The target was a SirA family protein from Pasteurellaceae, or possibly one domain of it: MDYQLNLTKYLCPLPIVMTKRAMMELAVGDSLTLDMNHSTSMRDIRQLCEQLNYSLTLLENSDKHFKLRIQK

The starting binder was a 120-residue nanobody: QVQLQESGGGLVQPGGSLRLSCAASGFTFSDSNMNWVRQAPEKGLEWVSAIDAKDGNTYYKDSVKGRFTVSRDNAKNTLYLQMNSLKPEDAAQYYCAKLSPSGGWLEFYRGQGTQVTVSS

The predicted pose of the binder on its target:
């Protein structure tokens, strides 16, 4: 299943930790669509996904927010 | 419906100890990964500690490691945070929290919080 998590109201580093904890709630084959503000570095999310062997796709990047999908 | 109620906060001197409790209801506590988060005035919400349901593994923010101990009592549906060697930077509103699926979303639940004040 695809789940959504809105992290736009949180400042770094909490969104990184919340992403890691959220992926633990999902089953293999599930995906997570995230909204984040630009206080969170895309590099840090990408590094997390590489370490845990998750696929990461950038869905949207505007001046205010960005949207990602992480595949488990 | 998820309900979380924190207690055990108070005023302590630097180096003191407090034990926080979190009463949980409205979900299967023994199956739930649980977290402690905190918020100081003029600061954002900060993750502090976690304990997993299945293996009981615990995780800590580096600055509290060795001073704080998270634990759970599944028979009482209660989460604990033992805080030792408290420092002024630990002063905050403390919340127990969980993420859980709800209708295609992961929802972040937390209680009202309990205040920890450390006098310097």
């Amino acid at each position: 299943m695809d789940y959504q998590l809105n992290l736009t109201k949180y400042l770094c580093p909490l969104p990184i930790v919340m992403t890691k904890r959220a992926m633990m709630e999902l089953a293999v084959g599930d995906s997570l669509t995230l909204d984040m503000n630009h206080s969170t570095s895309m590099r840090d999310i990408r590094q997390l996904c590489e370490q845990l062997n998750y696929s990461l796709t950038l869905l949207e990047n505007s001046d205010k927010h960005f949207k990602l999908r992480i595949q488990k | 419906q998820v309900q979380l109620q924190e207690s055990g906060g108070g005023l302590v001197q630097p180096g003191g100890s407090l034990r926080l409790s979190c009463a949980a209801s409205g979900f299967t506590f023994s199956d739930s990964n649980m977290n402690w988060v905190r918020q100081a005035p003029e600061k954002g919400l900060e993750w502090v500690s976690a304990i997993d349901a299945k293996d009981g593994n615990t995780y800590y923010k580096d600055s509290v490691k060795g001073r704080f101990t998270v634990s759970r009592d599944n028979a009482k549906n209660t989460l604990y945070l033992q805080m030792n060697s408290l420092k002024p930077e630990d002063a905050a509103q403390y919340y127990c929290a969980k993420l859980s699926p709800s209708g295609g979303w992961l929802e972040f639940y937390r209680g009202q919080g309990t205040q920890v004040t450390v006098s310097s």

The site combined a helical face of the target, including Met18, Arg21, Ala22 and Glu25, with a strand carrying Tyr3, Gln4 and Leu5. The nanobody's CDR3 loop paired with the strand and packed against the helix. CDR1 and CDR2 supplied polar contacts, while framework residues Leu45 and Trp47 covered the target's Leu14 and Val17. Numbering runs sequentially along each chain, without an antibody scheme.

The structures and effects on binding described here are a model's predictions, plausible perhaps, but never measured.

## Step 1: Leu99 to histidine

Histidine in place of Leu99 in CDR3 was predicted to destabilize the complex severely. The leucine had rested against the target's Arg21 and Ala22, whereas the variant could not be placed reliably. A polar ring may be a poor match for that patch.

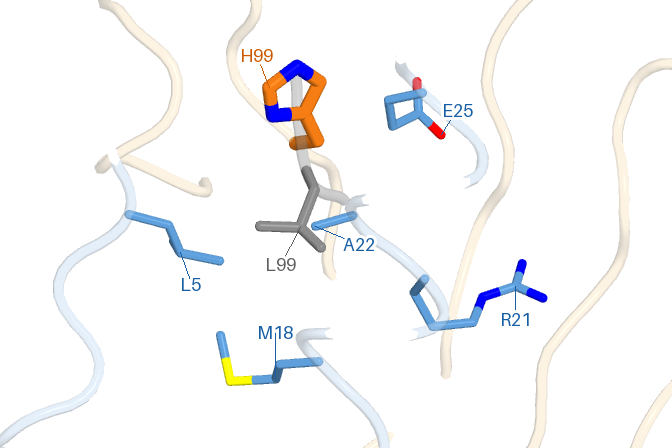
Histidine (orange) in place of Leu99 (gray), overlaid on the parent's pose, with target residues including Arg21 and Ala22 in blue. These views use one predicted model apiece and draw its polar contacts as dashes; the discussion ignores those that don't recur across predictions.

## Step 2: Gly104 to tyrosine

Tyrosine in place of Gly104 in CDR3 left predicted affinity about the same. The ring added contact with the target's Met1, and the backbone hydrogen bond to its Gln4 survived. Glycine stayed.

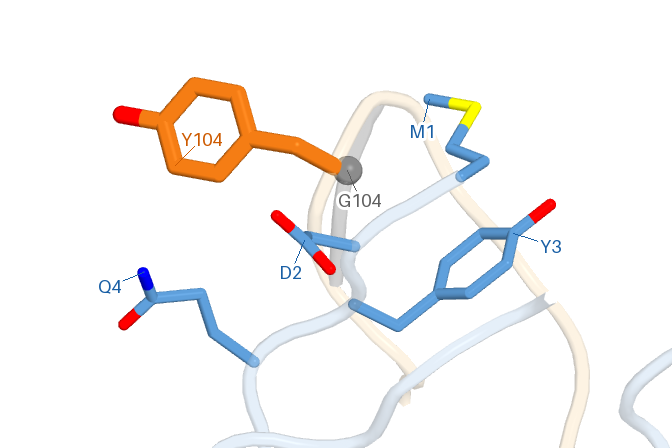
Tyrosine in place of Gly104, beside target residues Met1 through Gln4.

## Step 3: Asn33 to alanine

Alanine in place of Asn33 in CDR1 was expected to hurt badly. Asparagine had hydrogen-bonded to the target's Glu25, which a methyl group cannot do. That bond may be an anchor, though the variant gave no dependable structure to inspect.

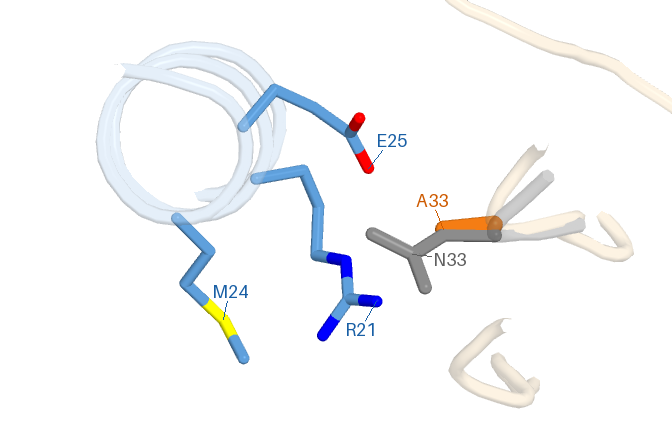
Alanine in place of Asn33, with the target's Arg21, Met24 and Glu25.

## Step 4: Leu99 and Leu106

With threonine in place of Leu99 and isoleucine in place of Leu106, predicted affinity was lower. Thr99 only grazed the target helix. Ile106 kept the backbone bond to target Gln4 and the packing on Leu5 and Ala22, but traded Leu26 and Leu32 for Tyr3. Although the binder's Pro101 gained contact with target Glu25, thinner hydrophobic packing may explain the loss. Neither swap can be blamed alone.

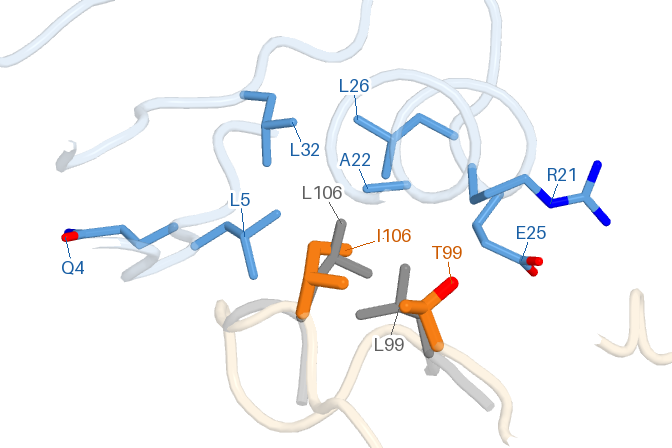
Threonine in place of Leu99 and isoleucine in place of Leu106, with target residues including Leu5, Ala22, Leu26 and Leu32.

## Step 5: Asn35 and Trp105

Tyrosines in place of both Asn35 and Trp105 were predicted to destabilize the complex greatly. Asn35 in CDR1 had hydrogen-bonded to target Arg21, and Trp105 in CDR3 had lain against target Gln4. No trustworthy arrangement emerged, and this step could not separate the two swaps.

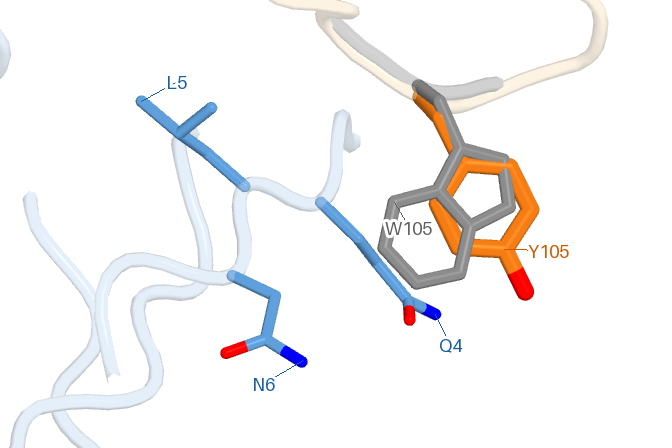
Tyrosine in place of Trp105, with the target's Gln4, Leu5 and Asn6.

## Step 6: Trp105 to glutamate

Glutamate in place of Trp105 was expected to hurt. Where tryptophan had covered the target's Gln4, glutamate merely brushed Tyr3 and Gln4. A negative charge may be unwelcome beside this strand. The starting design remained the parent sequence.

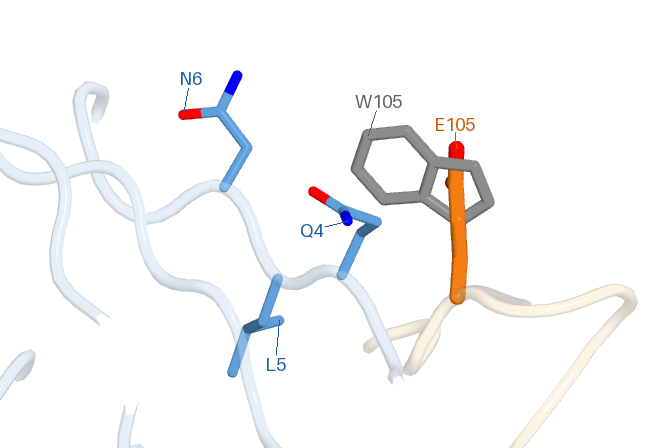
Glutamate in place of Trp105, alongside target residues Gln4 through Asn6.

## Step 7: Leu99 to phenylalanine

Predicted affinity was higher with phenylalanine in place of Leu99. The ring kept leucine's contacts with target Arg21 and Ala22 and also reached Leu5, Met18 and Glu25. Elsewhere, the binder's Ala50 met target Arg21 and its Trp105 met target Leu5, while its Leu106 lost target Leu32.

A large nonpolar ring probably filled the space between helix and strand more fully than leucine, without histidine's polar nitrogens. This variant became the parent sequence.

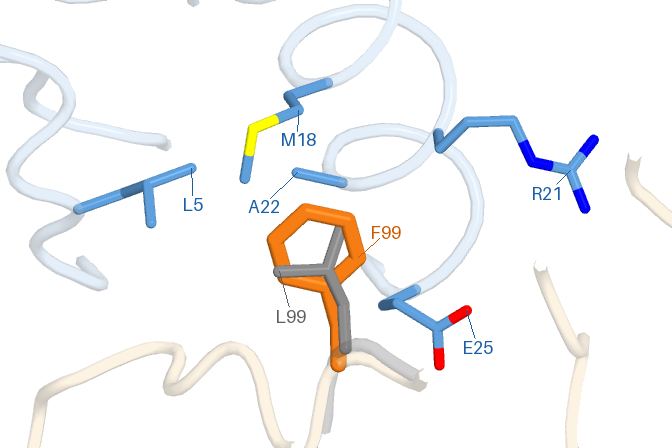
Phenylalanine in place of Leu99, among the target's Leu5, Met18, Arg21, Ala22 and Glu25.

## Step 8: Tyr59 and Gly104

Methionine in place of Tyr59, together with leucine in place of Gly104, was expected to make little difference. Position 59 in CDR2 still hardly reached target Arg21, and position 104 still bonded to target Gln4 through its backbone, which requires no particular side chain. Neither swap was kept.

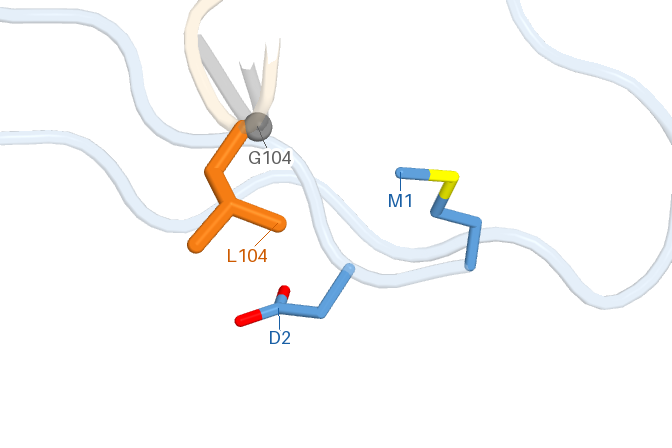
Leucine in place of Gly104, near the target's Met1 and Asp2.

## Step 9: Pro101 to lysine

Lysine in place of Pro101 in CDR3 was predicted to stabilize the complex. Like proline, it lay against the target's Tyr3, but it also packed along Glu25 and hydrogen-bonded to that residue's backbone. Contact with target Leu5 shifted from the binder's Trp105 to Leu106.

Lysine's reach probably mattered, since its long carbon chain can pack while its amino group donates a hydrogen bond. The swap was carried forward.

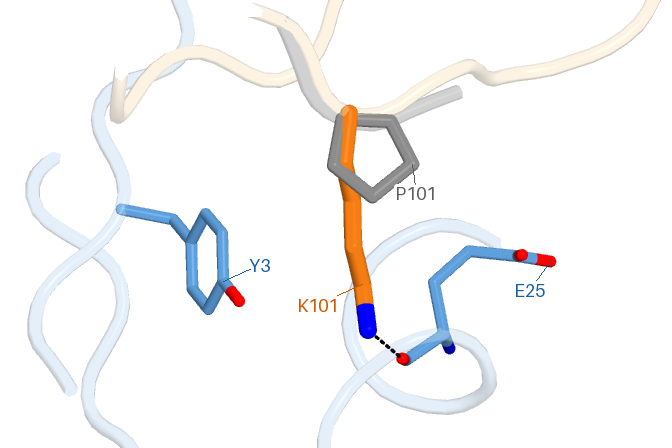
Lysine in place of Pro101, with the target's Tyr3 and Glu25.

## Step 10: Ile51 to tyrosine

Predicted affinity held steady with tyrosine in place of Ile51 in CDR2. Both residues only skimmed target Arg21. The neighbouring Asp52 gained contact with target Met24, to no evident benefit, and isoleucine stayed.

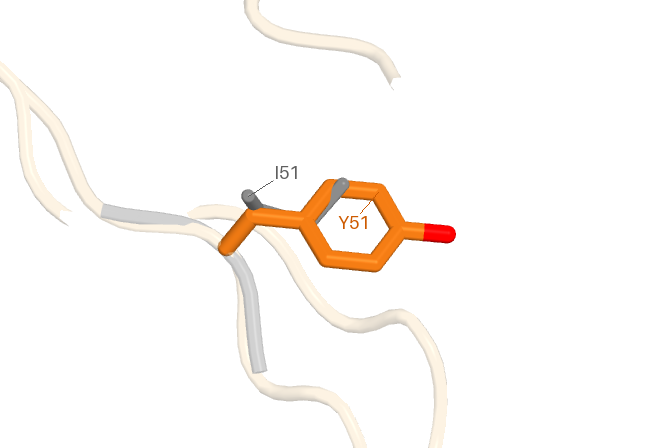
Tyrosine in place of Ile51, with no target residue close enough to draw.

## Step 11: Trp105 to leucine

Leucine in place of Trp105 was expected neither to help nor to hurt, and was not adopted. It gave up most of the packing on target Gln4, just as glutamate had. Glutamate's penalty therefore seems more likely to have come from its charge or polarity than from the missing contact.

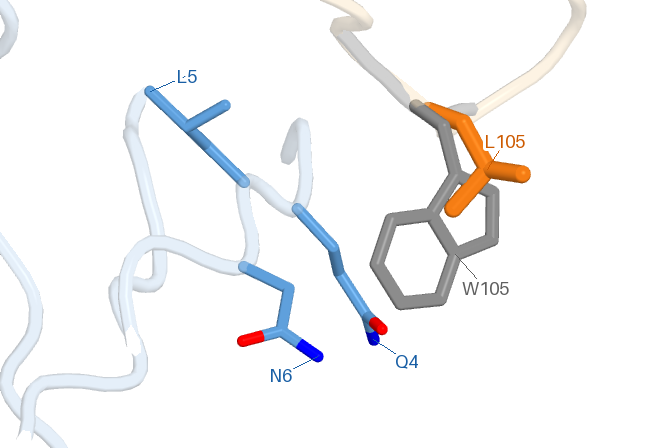
Leucine in place of Trp105, beside the target's Gln4, Leu5 and Asn6.

## Step 12: Tyr59 and Ser100

Aspartate in place of Tyr59 and methionine in place of Ser100 were together expected to help. Position 59 went from glancing contact with target Arg21 to glancing contact with Lys20. Position 100 in CDR3 had no lasting target contact before or after, and the binder's Asn35 lost its hydrogen bond to target Arg21. These contacts do not explain the gain, and neither swap can take sole credit. Both entered the parent sequence.

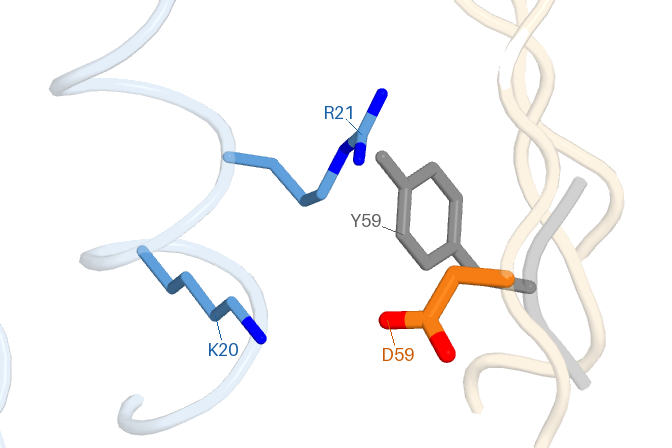
Aspartate in place of Tyr59, with the target's Lys20 and Arg21.

## Step 13: Phe99 to methionine

Methionine in place of Phe99 lowered predicted affinity. It kept the helix contacts but no longer reached Leu5 on the target strand. The binder's Leu106 also lost Leu5, and its Ala50 lost target Arg21. A flexible chain apparently bridged helix and strand less well than the rigid ring, so phenylalanine stayed.

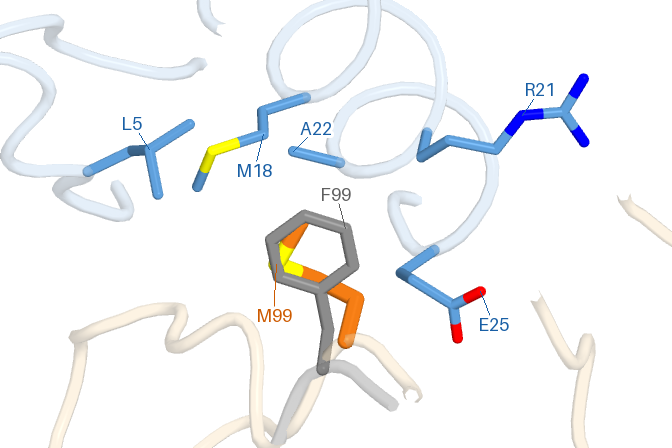
Methionine in place of Phe99, among the target's Leu5, Met18, Arg21, Ala22 and Glu25.

## Step 14: Asn35 to arginine

Arginine in place of Asn35 was predicted to destabilize the complex. Asparagine had by now only grazed target Arg21. Arginine pressed against it, bringing positive charges together, while forming a salt bridge to target Glu25. The binder's Asp59 gained a salt bridge to Arg21, and its Ala50 lost contact there. Repulsion or crowding may have outweighed the new bridges, and the swap was dropped.

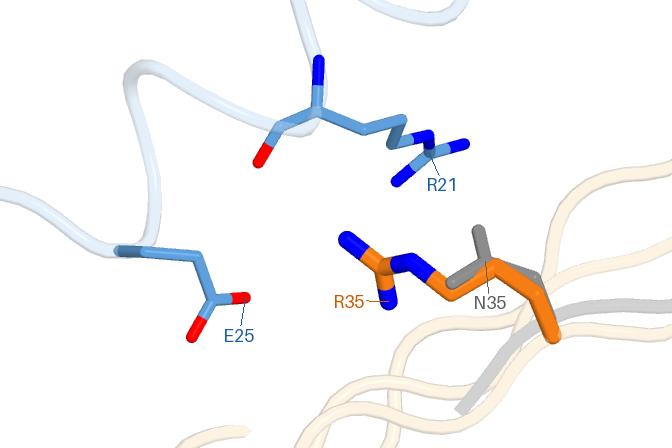
Arginine in place of Asn35, with the target's Arg21 and Glu25.

## Step 15: Trp105 to tyrosine

On its own, tyrosine in place of Trp105 left predicted affinity essentially unchanged. One aromatic ring replaced another against target Gln4, and tryptophan was retained. This suggests that Tyr35 caused the trouble in step 5, although the parent sequence had changed since then.

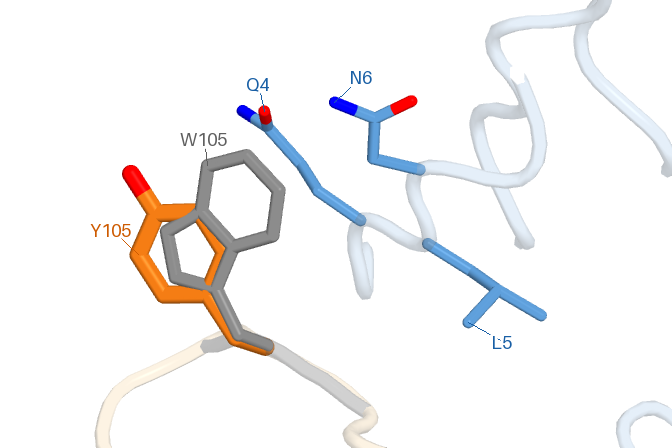
Tyrosine in place of Trp105, alongside target residues Gln4 through Asn6.

## Step 16: Gly103 to arginine

No real effect was expected from arginine in place of Gly103 in CDR3. Neither residue held a consistent contact with the target, so the added charge presumably had no partner there. Glycine stayed.

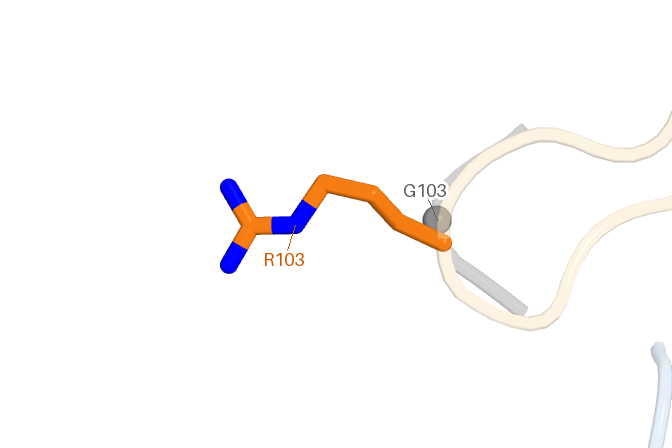
Arginine in place of Gly103, with no target residue near enough to show.

## Step 17: Ala50 to serine

Serine in place of Ala50 in CDR2 was predicted to leave the complex about as stable. It kept the packing on target Arg21 and added a hydrogen bond, which may only have repaid the cost of taking a hydroxyl out of water. The swap was not kept.

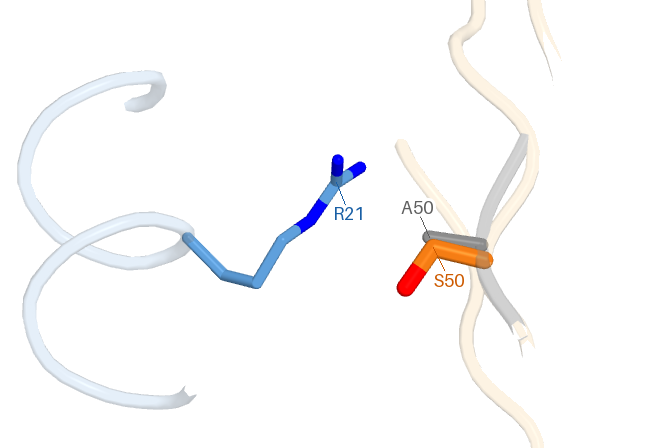
Serine in place of Ala50, next to the target's Arg21.

## Step 18: Gly104 to tyrosine, revisited

Tyrosine in place of Gly104, now in the updated parent sequence, again made little difference to predicted affinity. As before, it touched target Met1 and preserved the backbone bond to Gln4, and it was not carried forward.

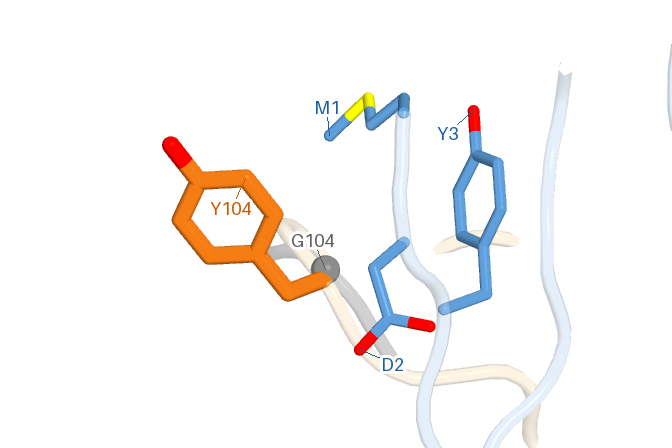
Tyrosine in place of Gly104, with the target's Met1, Asp2 and Tyr3.

## Step 19: Asp52 to glycine

Glycine in place of Asp52 in CDR2 was expected to be roughly neutral. It removed a salt bridge to target Arg21 and made no steady contact itself, but the binder's Asp59 formed a bridge to the same arginine, plausibly compensating. Asp52 was retained.

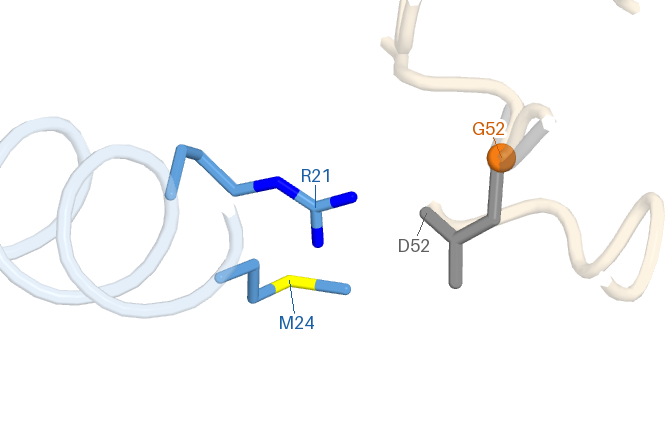
Glycine in place of Asp52, with the target's Arg21 and Met24.

## The resulting design

The best design came from step 12 and carried Asp59, Phe99, Met100 and Lys101: QVQLQESGGGLVQPGGSLRLSCAASGFTFSDSNMNWVRQAPEKGLEWVSAIDAKDGNTDYKDSVKGRFTVSRDNAKNTLYLQMNSLKPEDAAQYYCAKFMKSGGWLEFYRGQGTQVTVSS

Its predicted affinity was far higher than the starting nanobody's, and its interface was modelled with confidence.

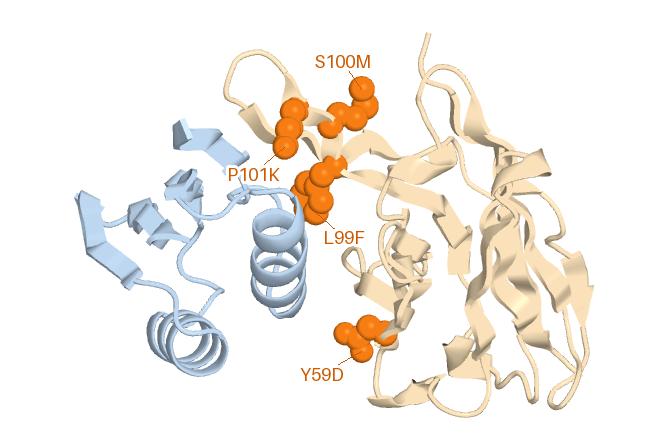
The final complex, with the target in pale blue, the binder in pale orange and the side chains changed from the start as orange spheres.

## What this target wants

The predictions favor a CDR3 that engages helix and strand together. Binder position 99 did best with phenylalanine's large nonpolar ring, and position 101 with a lysine long enough to reach the backbone of target Glu25. Positions 104 and 106 paired with target Gln4 through their backbones. The binder's Leu106, Phe108, Leu45 and Trp47 supplied hydrophobic packing, though none was varied alone.

Around that core, the predictions favor keeping Asn33 as a partner for target Glu25 and a small neutral residue at 35. An acidic side chain near target Arg21 may be useful, with either 52 or 59 apparently able to supply it. Asp59 and Met100 were supported only as a pair. Positions 50, 51, 103 and 104 tolerated the swaps tried without gaining from them, and 105 accepted tryptophan, tyrosine or leucine.

The predictions argue against histidine or methionine in place of the phenylalanine at 99, alanine at 33, a bulky or positive residue at 35, and glutamate at 105.